Mutating a nanobody against the formate dehydrogenase F4B subunit

The target was the formate dehydrogenase F4B subunit from Hyphomicrobiales.

Target sequence: MSSDDAEADAFLAFVERIASFDTRLSQLQAAILAAAHLDLAHDTRSFANKLGVSHALVLRELTELEMLGDLLAITRRDARTLRTHYELTADGKRLLTGPSEA

Starting nanobody, numbered sequentially along the chain: ELQLVESGGGLVQAGGSLTVSCAASGFLASRLNKGWSRQAPGKERELVAAISVGGRTLYADTVKGRFTISRDNAKNTLYLQMNSLKPEDTAMYYCAASFPQAGGGLSGNFFYWGQGTQVTVSG

Folding the sequences together gives this model.
């Protein structure tokens, strides 16, 4: 199995896991979180390029994800391009690894 | 980067047949559920057909029995065979992708669409 095949398999497994655990999330929002966890993308432009979707769509999905308030933290926002950098919170990481005692 | 590129559209007489194709490439190309949606001028985009990675199919009621979706995994190519075409089938046809679901489920909740190929059915 090539590293690209393993990357794709891991990514899809995490998208499925996240979407099944938190039904508030769209599948694209779950994909944003999965990509951040796997170091595939940590900003809106990189994510958009990886999936071939528009940057504007990613920004809208991120804004909705941000409104949920507990899975992802913005670390930097470029005011000119709107490219937005982010990282998983502790709660976001818990979704990706399953529940643990708090 | 994921890419879906449609081809094969054109003008066809009512009652005729046409096959449209979609070449998929890039990240996840072989691992996504795929399908076709269409949009006529002034109307909402609507599901036409979908096919899972495993080959399960789903059709809109308006095309059942007339359209057949298939995929060639070796070529990463998706097909829609359209028979008994009617003027109301006139639309831009988009190849589309959705995430696989647990248990092999299939829906028309696509997240990506290609640029589309025009199908025009004259009466």
């Amino acid at each position: 199995m090539s590293s690209d095949d393993a990357e794709a398999d891991a990514f899809l497994a995490f998208v499925e896991r996240i979407a099944s655990f938190d039904t508030r999330l769209s599948q694209l929002q779950a994909a944003i979180l999965a990509a951040a966890h796997l170091d595939l993308a940590h900003d809106t432009r990189s994510f958009a390029n990886k999936l071939g979707v528009s940057h504007a769509l990613v920004l809208r999905e991120l804004t909705e994800l941000e409104m949920l308030g507990d899975l992802l933290a913005i670390t930097r926002r470029d005011a000119r391009t709107l490219r937005t950098h982010y990282e998983l919170t502790a709660d976001g990481k818990r979704l990706l690894t399953g529940p643990s005692e708090a | 980067e994921l890419q879906l590129v449609e081809s094969g559209g054109g003008l066809v007489q009512a009652g005729g047949s046409l096959t449209v194709s979609c070449a998929a490439s890039g990240f996840l190309a072989s691992r996504l559920n795929k399908g076709w949606s269409r949009q006529a001028p002034g109307k909402e985009r609507e599901l036409v057909a979908a096919i899972s990675v495993g080959g399960r199919t789903l059709y809109a009621d308006t095309v059942k029995g007339r359209f057949t979706i298939s995929r060639d995994n070796a070529k990463n190519t998706l097909y829609l065979q359209m028979n008994s075409l009617k003027p109301e089938d006139t639309a831009m046809y988009y190849c589309a992708a959705s995430f696989p679901q647990a248990g092999g489920g299939l829906s028309g909740n696509f997240f990506y669409w290609g640029q589309g190929t025009q199908v025009t059915v004259s009466g």

Every structure and binding outcome here came from prediction, and none was measured.

The first variant, R56N/Q101F, was a predicted improvement. In the binder's CDR3, Gln101 had only grazed target Glu16, whereas Phe101 lay against target Leu12, Val15 and Glu16. Position 56, in CDR2, made no lasting contact before or after. Covering two aliphatic side chains with a ring was the likelier source of the gain, although the mutations were not tested separately. This variant became the template, the design on which further mutations were made until one bettered it.

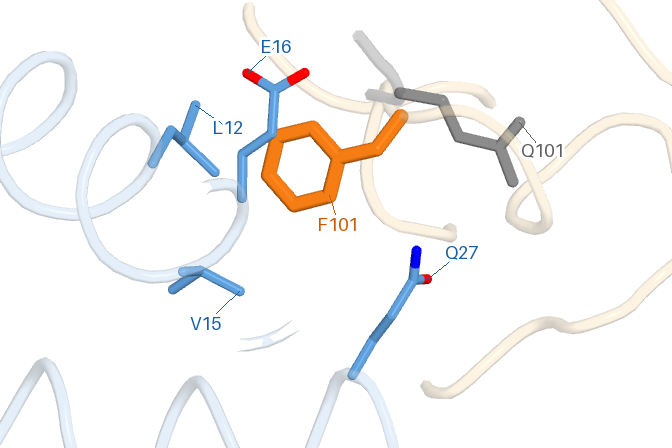
Q101F beside target Leu12, Val15, Glu16 and Gln27, with the old side chain gray, the new one orange and target residues blue. In every panel, a dashed line is a polar contact in that particular model; the description keeps to bonds found in a majority of the models.

Following F101S/F111D, the binder was expected to hold the target far less tightly. Binder Ser101 gave up the ring's contacts and only brushed target Gln27. Phe111, also in CDR3, had covered target Leu51 and Val53; Asp111 kept Val53 and formed a backbone hydrogen bond with target Ser54. Binder Leu2 lost its backbone bond to target Lys50 and shifted from Leu51 to Gly52. Removing two rings probably cost too much nonpolar packing.

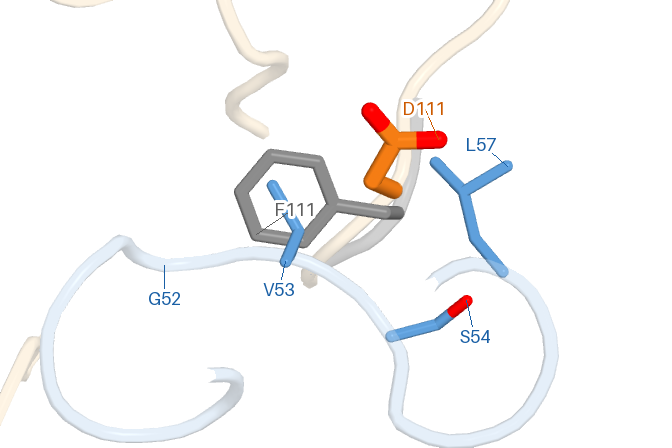
F111D near target Gly52, Val53, Ser54 and Leu57, with the old binder laid onto the new pose.

The F99L variant was predicted to bind far more weakly than the template. Phe99 in CDR3 had touched target Leu12, Gln27 and Leu28. Leu99 retained only Gln27, adding a backbone hydrogen bond to it, and binder Phe111 lost target Leu51. Being hydrophobic was apparently not enough here without the ring's reach and flat face.

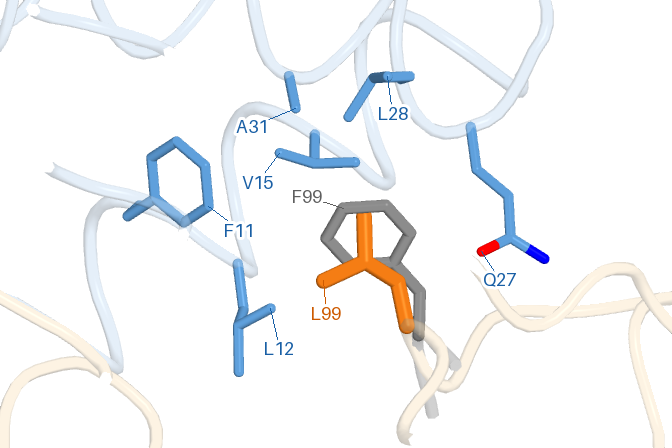
F99L among target Phe11, Leu12, Val15, Gln27, Leu28 and Ala31.

For R31H, the computed outcome was much looser binding. Arg31 in CDR1 had formed salt bridges with target Asp5 and Asp9 while resting against Ala8 and Leu12. The variant could not be placed reliably on the target. Histidine is shorter and mostly uncharged, so it presumably served this acidic stretch of helix poorly.

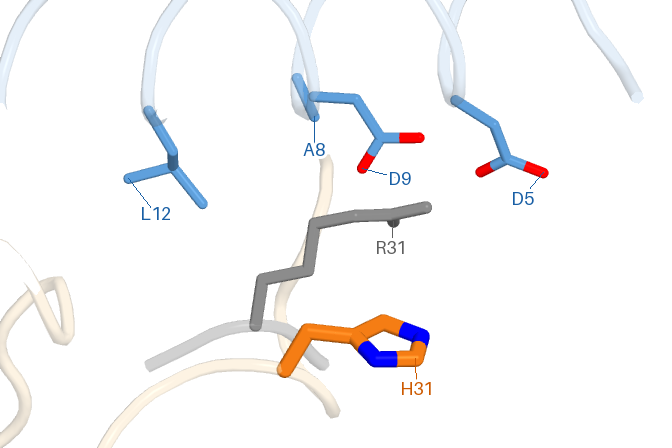
R31H laid onto the earlier pose, near target Asp5, Ala8, Asp9 and Leu12.

F111D alone was a large predicted setback. No dependable pose emerged, but the mutation put a carboxylate where a ring had covered target Leu51 and Val53. Burying a charge against nonpolar side chains is costly, which could explain why this change was damaging even with binder Phe101 intact.

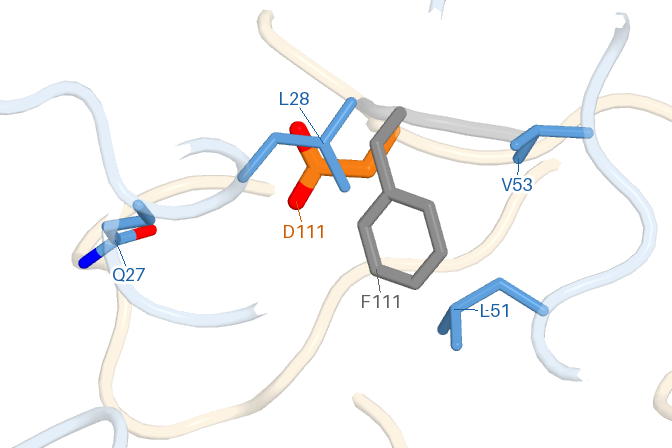
F111D laid onto the earlier pose, near target Gln27, Leu28, Leu51 and Val53.

After F99M, the nanobody was modelled as binding less tightly. Binder Met99 reached target Val15 and Gln27, with a backbone hydrogen bond to the latter, but let go of Leu12 and Leu28. Elsewhere, binder Glu1 and Asn109 gained contacts, while Leu2 lost target Lys50 and Leu51. The setback was smaller than with leucine, perhaps because methionine reaches farther, yet neither replaced the ring.

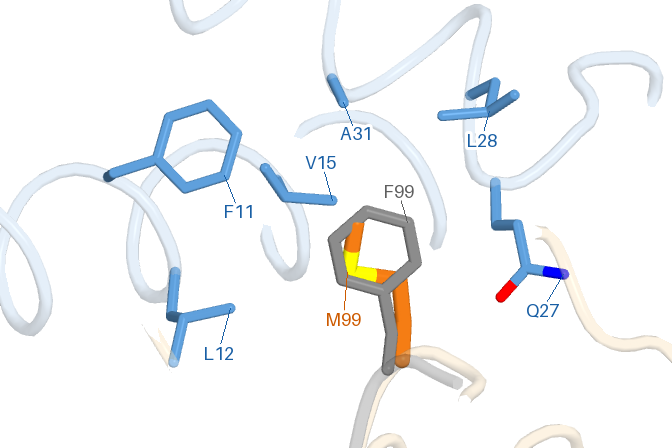
F99M among target Phe11, Leu12, Val15, Gln27, Leu28 and Ala31.

The G103S/F111D variant showed far weaker predicted binding than the template. Gly103 in CDR3 had scarcely reached target Gln27, and the variant's placement was uncertain. Losing the ring over target Leu51 and Val53 was sufficient to explain the result, so little could be learned about Ser103.

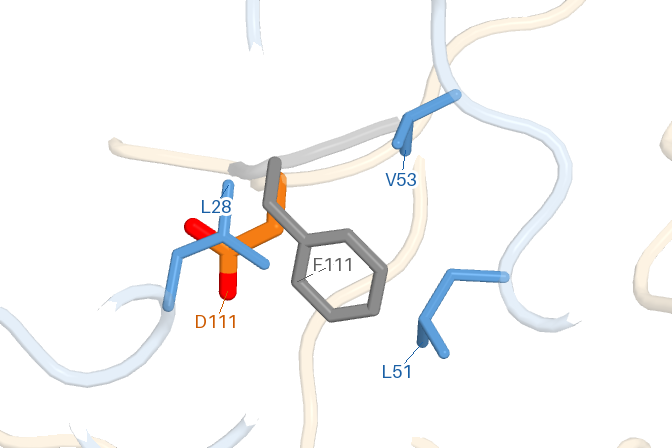
F111D laid onto the earlier pose, beside target Leu28, Leu51 and Val53.

For F27M/F101W, the prediction was a much looser complex, with no trustworthy pose. Phe27 in CDR1 had rested against target Glu7, Ala8, Phe11 and Lys50, and binder Phe101 against target Leu12, Val15 and Glu16. Methionine may have sacrificed aromatic packing, or tryptophan may have been too bulky; the two effects could not be separated.

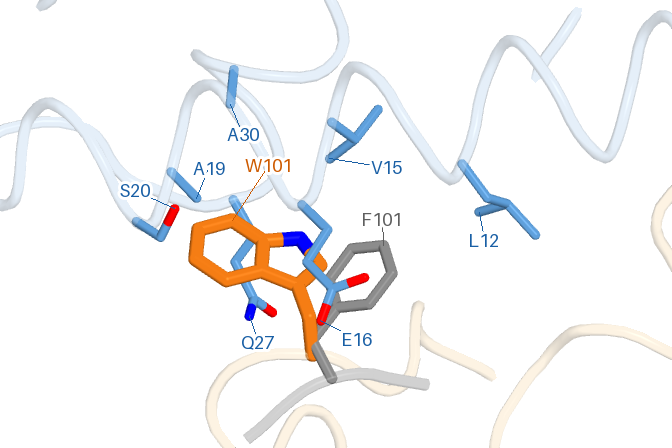
F101W laid onto the earlier pose, near target Leu12, Val15, Glu16, Ala19 and Gln27.

L58K/F111D amounted to a large computed setback. Leu58 in CDR2 had made no persistent contact with the target, and the new contacts could not be assigned with confidence. The aspartate at binder position 111, already harmful by itself, was the probable cause.

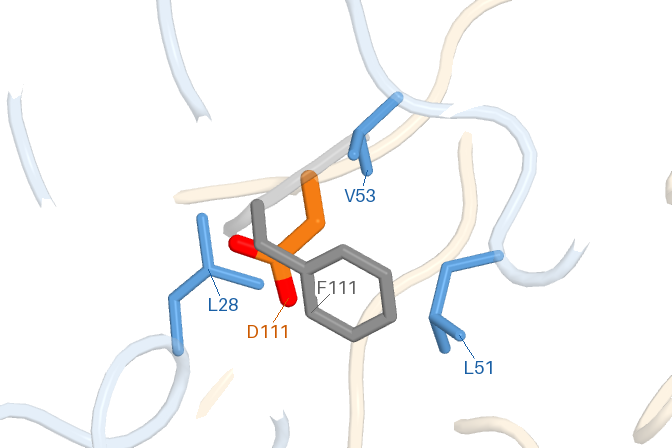
F111D beside target Leu28, Leu51 and Val53.

Following R31K/S52T, the binder was expected to grip the target more tightly, and this variant became the template. Binder Lys31 kept the salt bridge to target Asp9 and lay along Asp5, Ala8, Asp9 and Leu12, although the bridge to Asp5 was gone. Position 52 in CDR2 had no stable contact either way. Lysine preserved the long, positively charged side chain that histidine lacked, but the contacts did not clearly explain the gain or show which mutation supplied it.

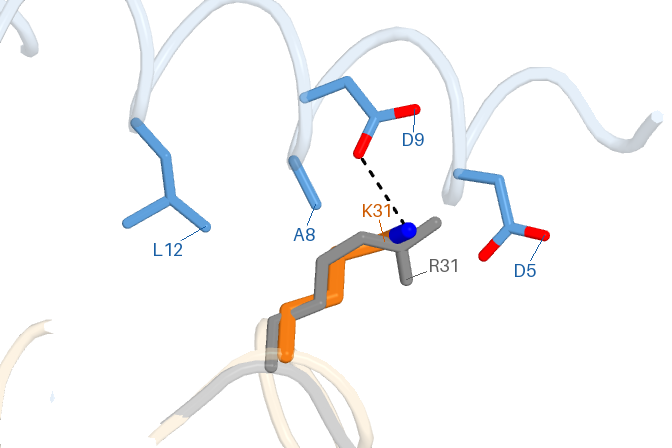
R31K beside target Asp5, Ala8, Asp9 and Leu12.

The Y112S variant was predicted to bind more strongly and was carried forward as the template. Tyr112 in CDR3 had leaned on target Gly52, whereas Ser112 formed hydrogen bonds to the backbone of target Leu51 and Gly52. Glycine offers no side chain to pack against but leaves its backbone accessible, so a small hydroxyl-bearing residue plausibly suited this spot better than a ring.

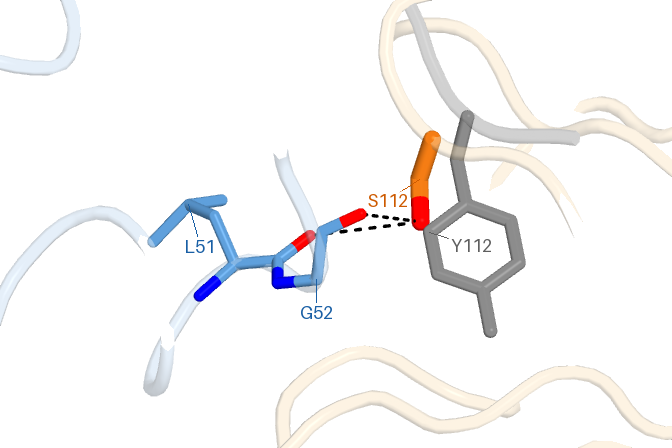
Y112S beside target Leu51 and Gly52.

For F111N, the modelled outcome was far looser binding. In the template, binder Phe111 now covered target Leu28 as well as Leu51 and Val53, and with asparagine there was no reliable pose. Because asparagine is neutral, this suggested that the trouble with aspartate went beyond charge: the patch seemed to need a large nonpolar partner.

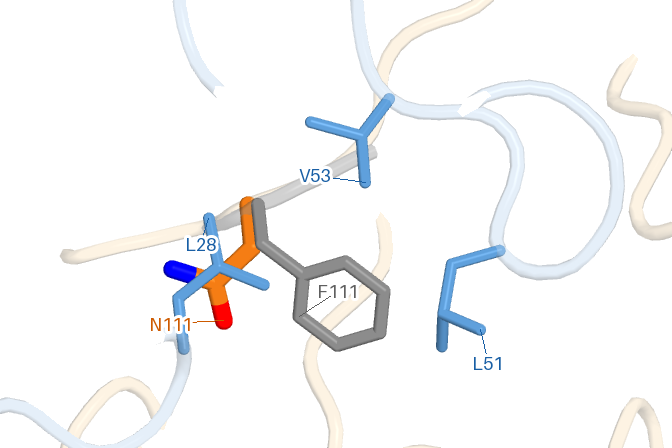
F111N laid onto the earlier pose, near target Leu28, Leu51 and Val53.

K31R was a neutral change in the predictions, so the template kept lysine. Binder Arg31 restored the salt bridge to target Asp5 alongside the one to Asp9, without evident benefit. Either long cation appeared adequate, which also cautioned against crediting lysine for the earlier gain from R31K/S52T.

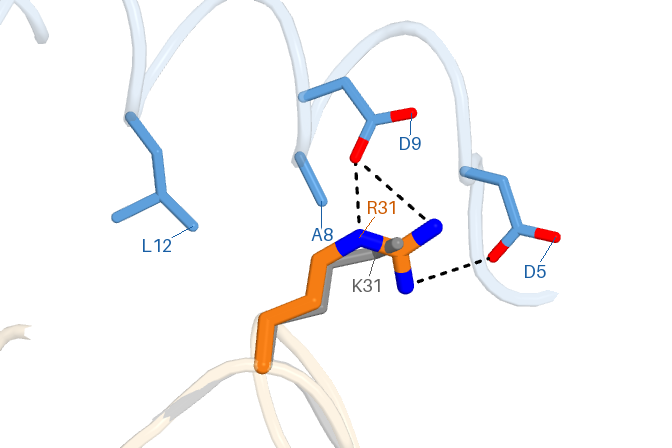
K31R beside target Asp5, Ala8, Asp9 and Leu12.

After P100T/F111R, the nanobody was expected to bind far less tightly, and its position on the target was unresolved. Pro100 in CDR3 had touched target Leu12 and may have stiffened the loop between its aromatic neighbours. Arginine, though large, brought a charge to the position facing target Leu28, Leu51 and Val53. Either mutation could have contributed.

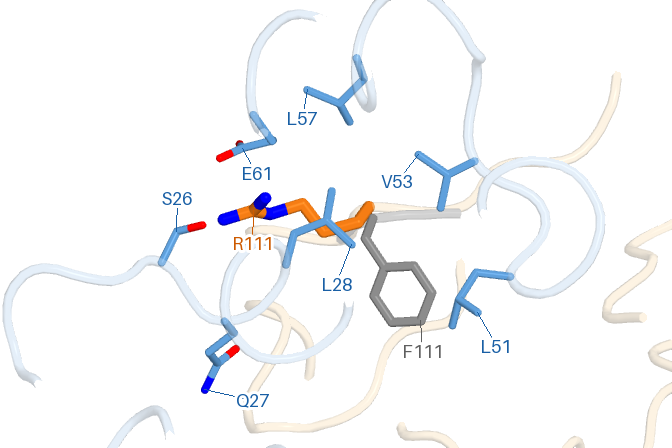
F111R laid onto the earlier pose, near target Gln27, Leu28, Leu51, Val53 and Glu61.

The A102R/N109S variant showed predicted binding on par with the template and was not kept. In CDR3, Ala102 had lacked a consistent contact and Arg102 only skimmed target Glu16, while Ser109 lost the faint touch of Asn109 on target Gln27. Binder Phe99 also slipped off target Leu28. Both mutated positions seemed peripheral, and placing opposite charges near each other did not produce a salt bridge.

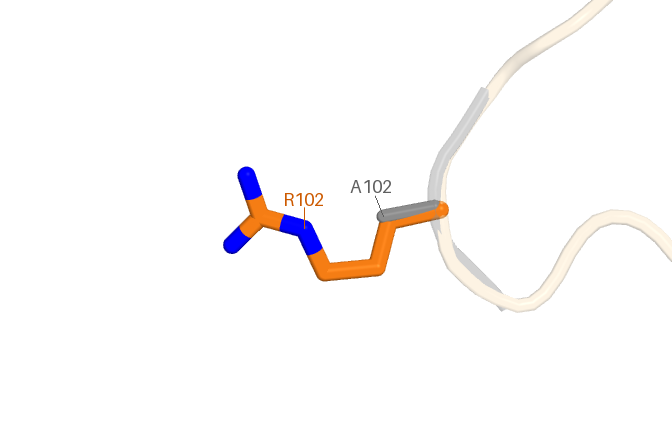
A102R, with no target residue close enough to be drawn.

For F101S/F111D, now made on the updated template, the computed outcome was again much looser binding. Binder Ser101 only grazed target Gln27, and Asp111 held only target Val53. Binder Leu2 again lost target Lys50 and Leu51. New contacts, including a hydrogen bond from binder Ser30 to target Asp5, apparently could not make up for the missing rings.

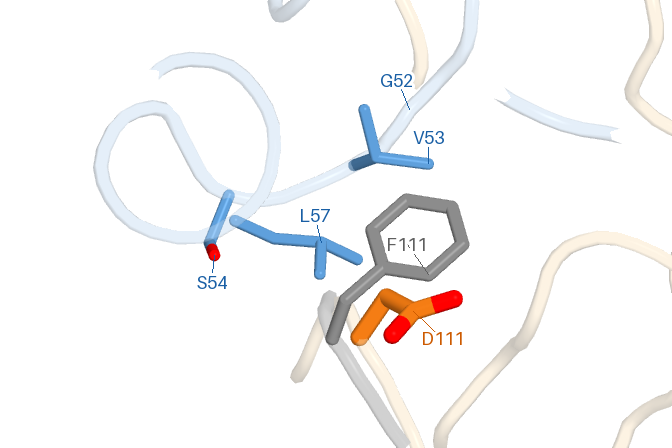
F111D near target Gly52, Val53, Ser54 and Leu57, with the old binder laid onto the new pose.

K31R/F111D was a large predicted setback. Binder Arg31 bridged to target Asp9 but no longer touched Asp5. Binder Asp111 kept target Val53 and hydrogen-bonded to the backbone of Ser54, abandoning Leu28 and Leu51, while binder Leu2 lost its hold on target Lys50 and Leu51. Since K31R alone had been neutral, F111D was very likely responsible.

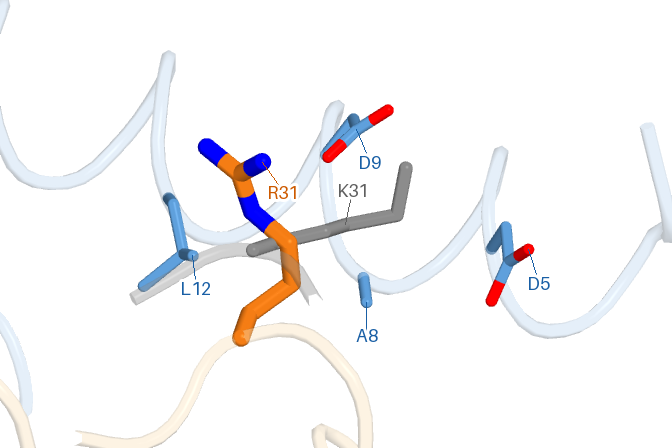
K31R near target Asp5, Ala8, Asp9 and Leu12.

The best design overall carried R31K/S52T/R56N/Q101F/Y112S. It had a confidently modelled interface and was predicted to bind far better than the starting nanobody.

Final sequence: ELQLVESGGGLVQAGGSLTVSCAASGFLASKLNKGWSRQAPGKERELVAAITVGGNTLYADTVKGRFTISRDNAKNTLYLQMNSLKPEDTAMYYCAASFPFAGGGLSGNFFSWGQGTQVTVSG

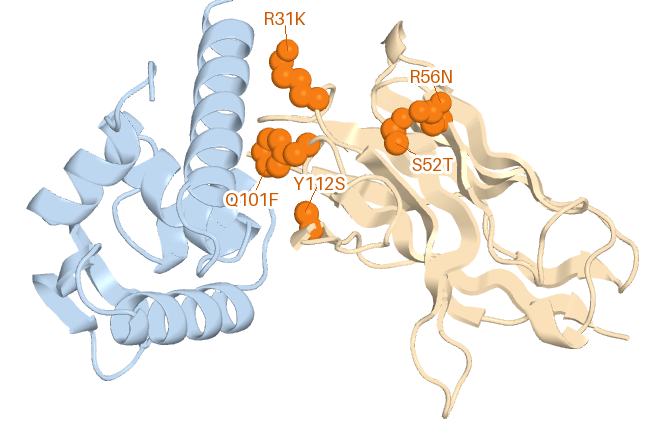
The whole final complex, with the target pale blue, the binder pale orange and side chains that differ from the start as orange spheres.

The predictions favored a binder that covered this target's nonpolar surface with CDR3 phenylalanines: Phe99 on target Leu12, Val15, Gln27, Leu28 and Ala31; Phe101 on target Leu12, Val15, Glu16 and Gln27; and Phe111 on target Leu28, Leu51 and Val53. They also favored lysine or arginine at binder position 31, paired with target Asp9, and serine at 112, bonded to the backbone of target Leu51 and Gly52. Binder Glu1, Leu2, Phe27, Leu28 and Pro100 completed the interface, although none was mutated alone. The changes to avoid were polar or charged residues at 111, leucine or methionine at 99, and histidine at 31. Serine and tryptophan at 101 also fared poorly, but were tried only alongside other mutations. Wherever one of the CDR3 phenylalanines was lost, new hydrogen bonds failed to restore predicted binding.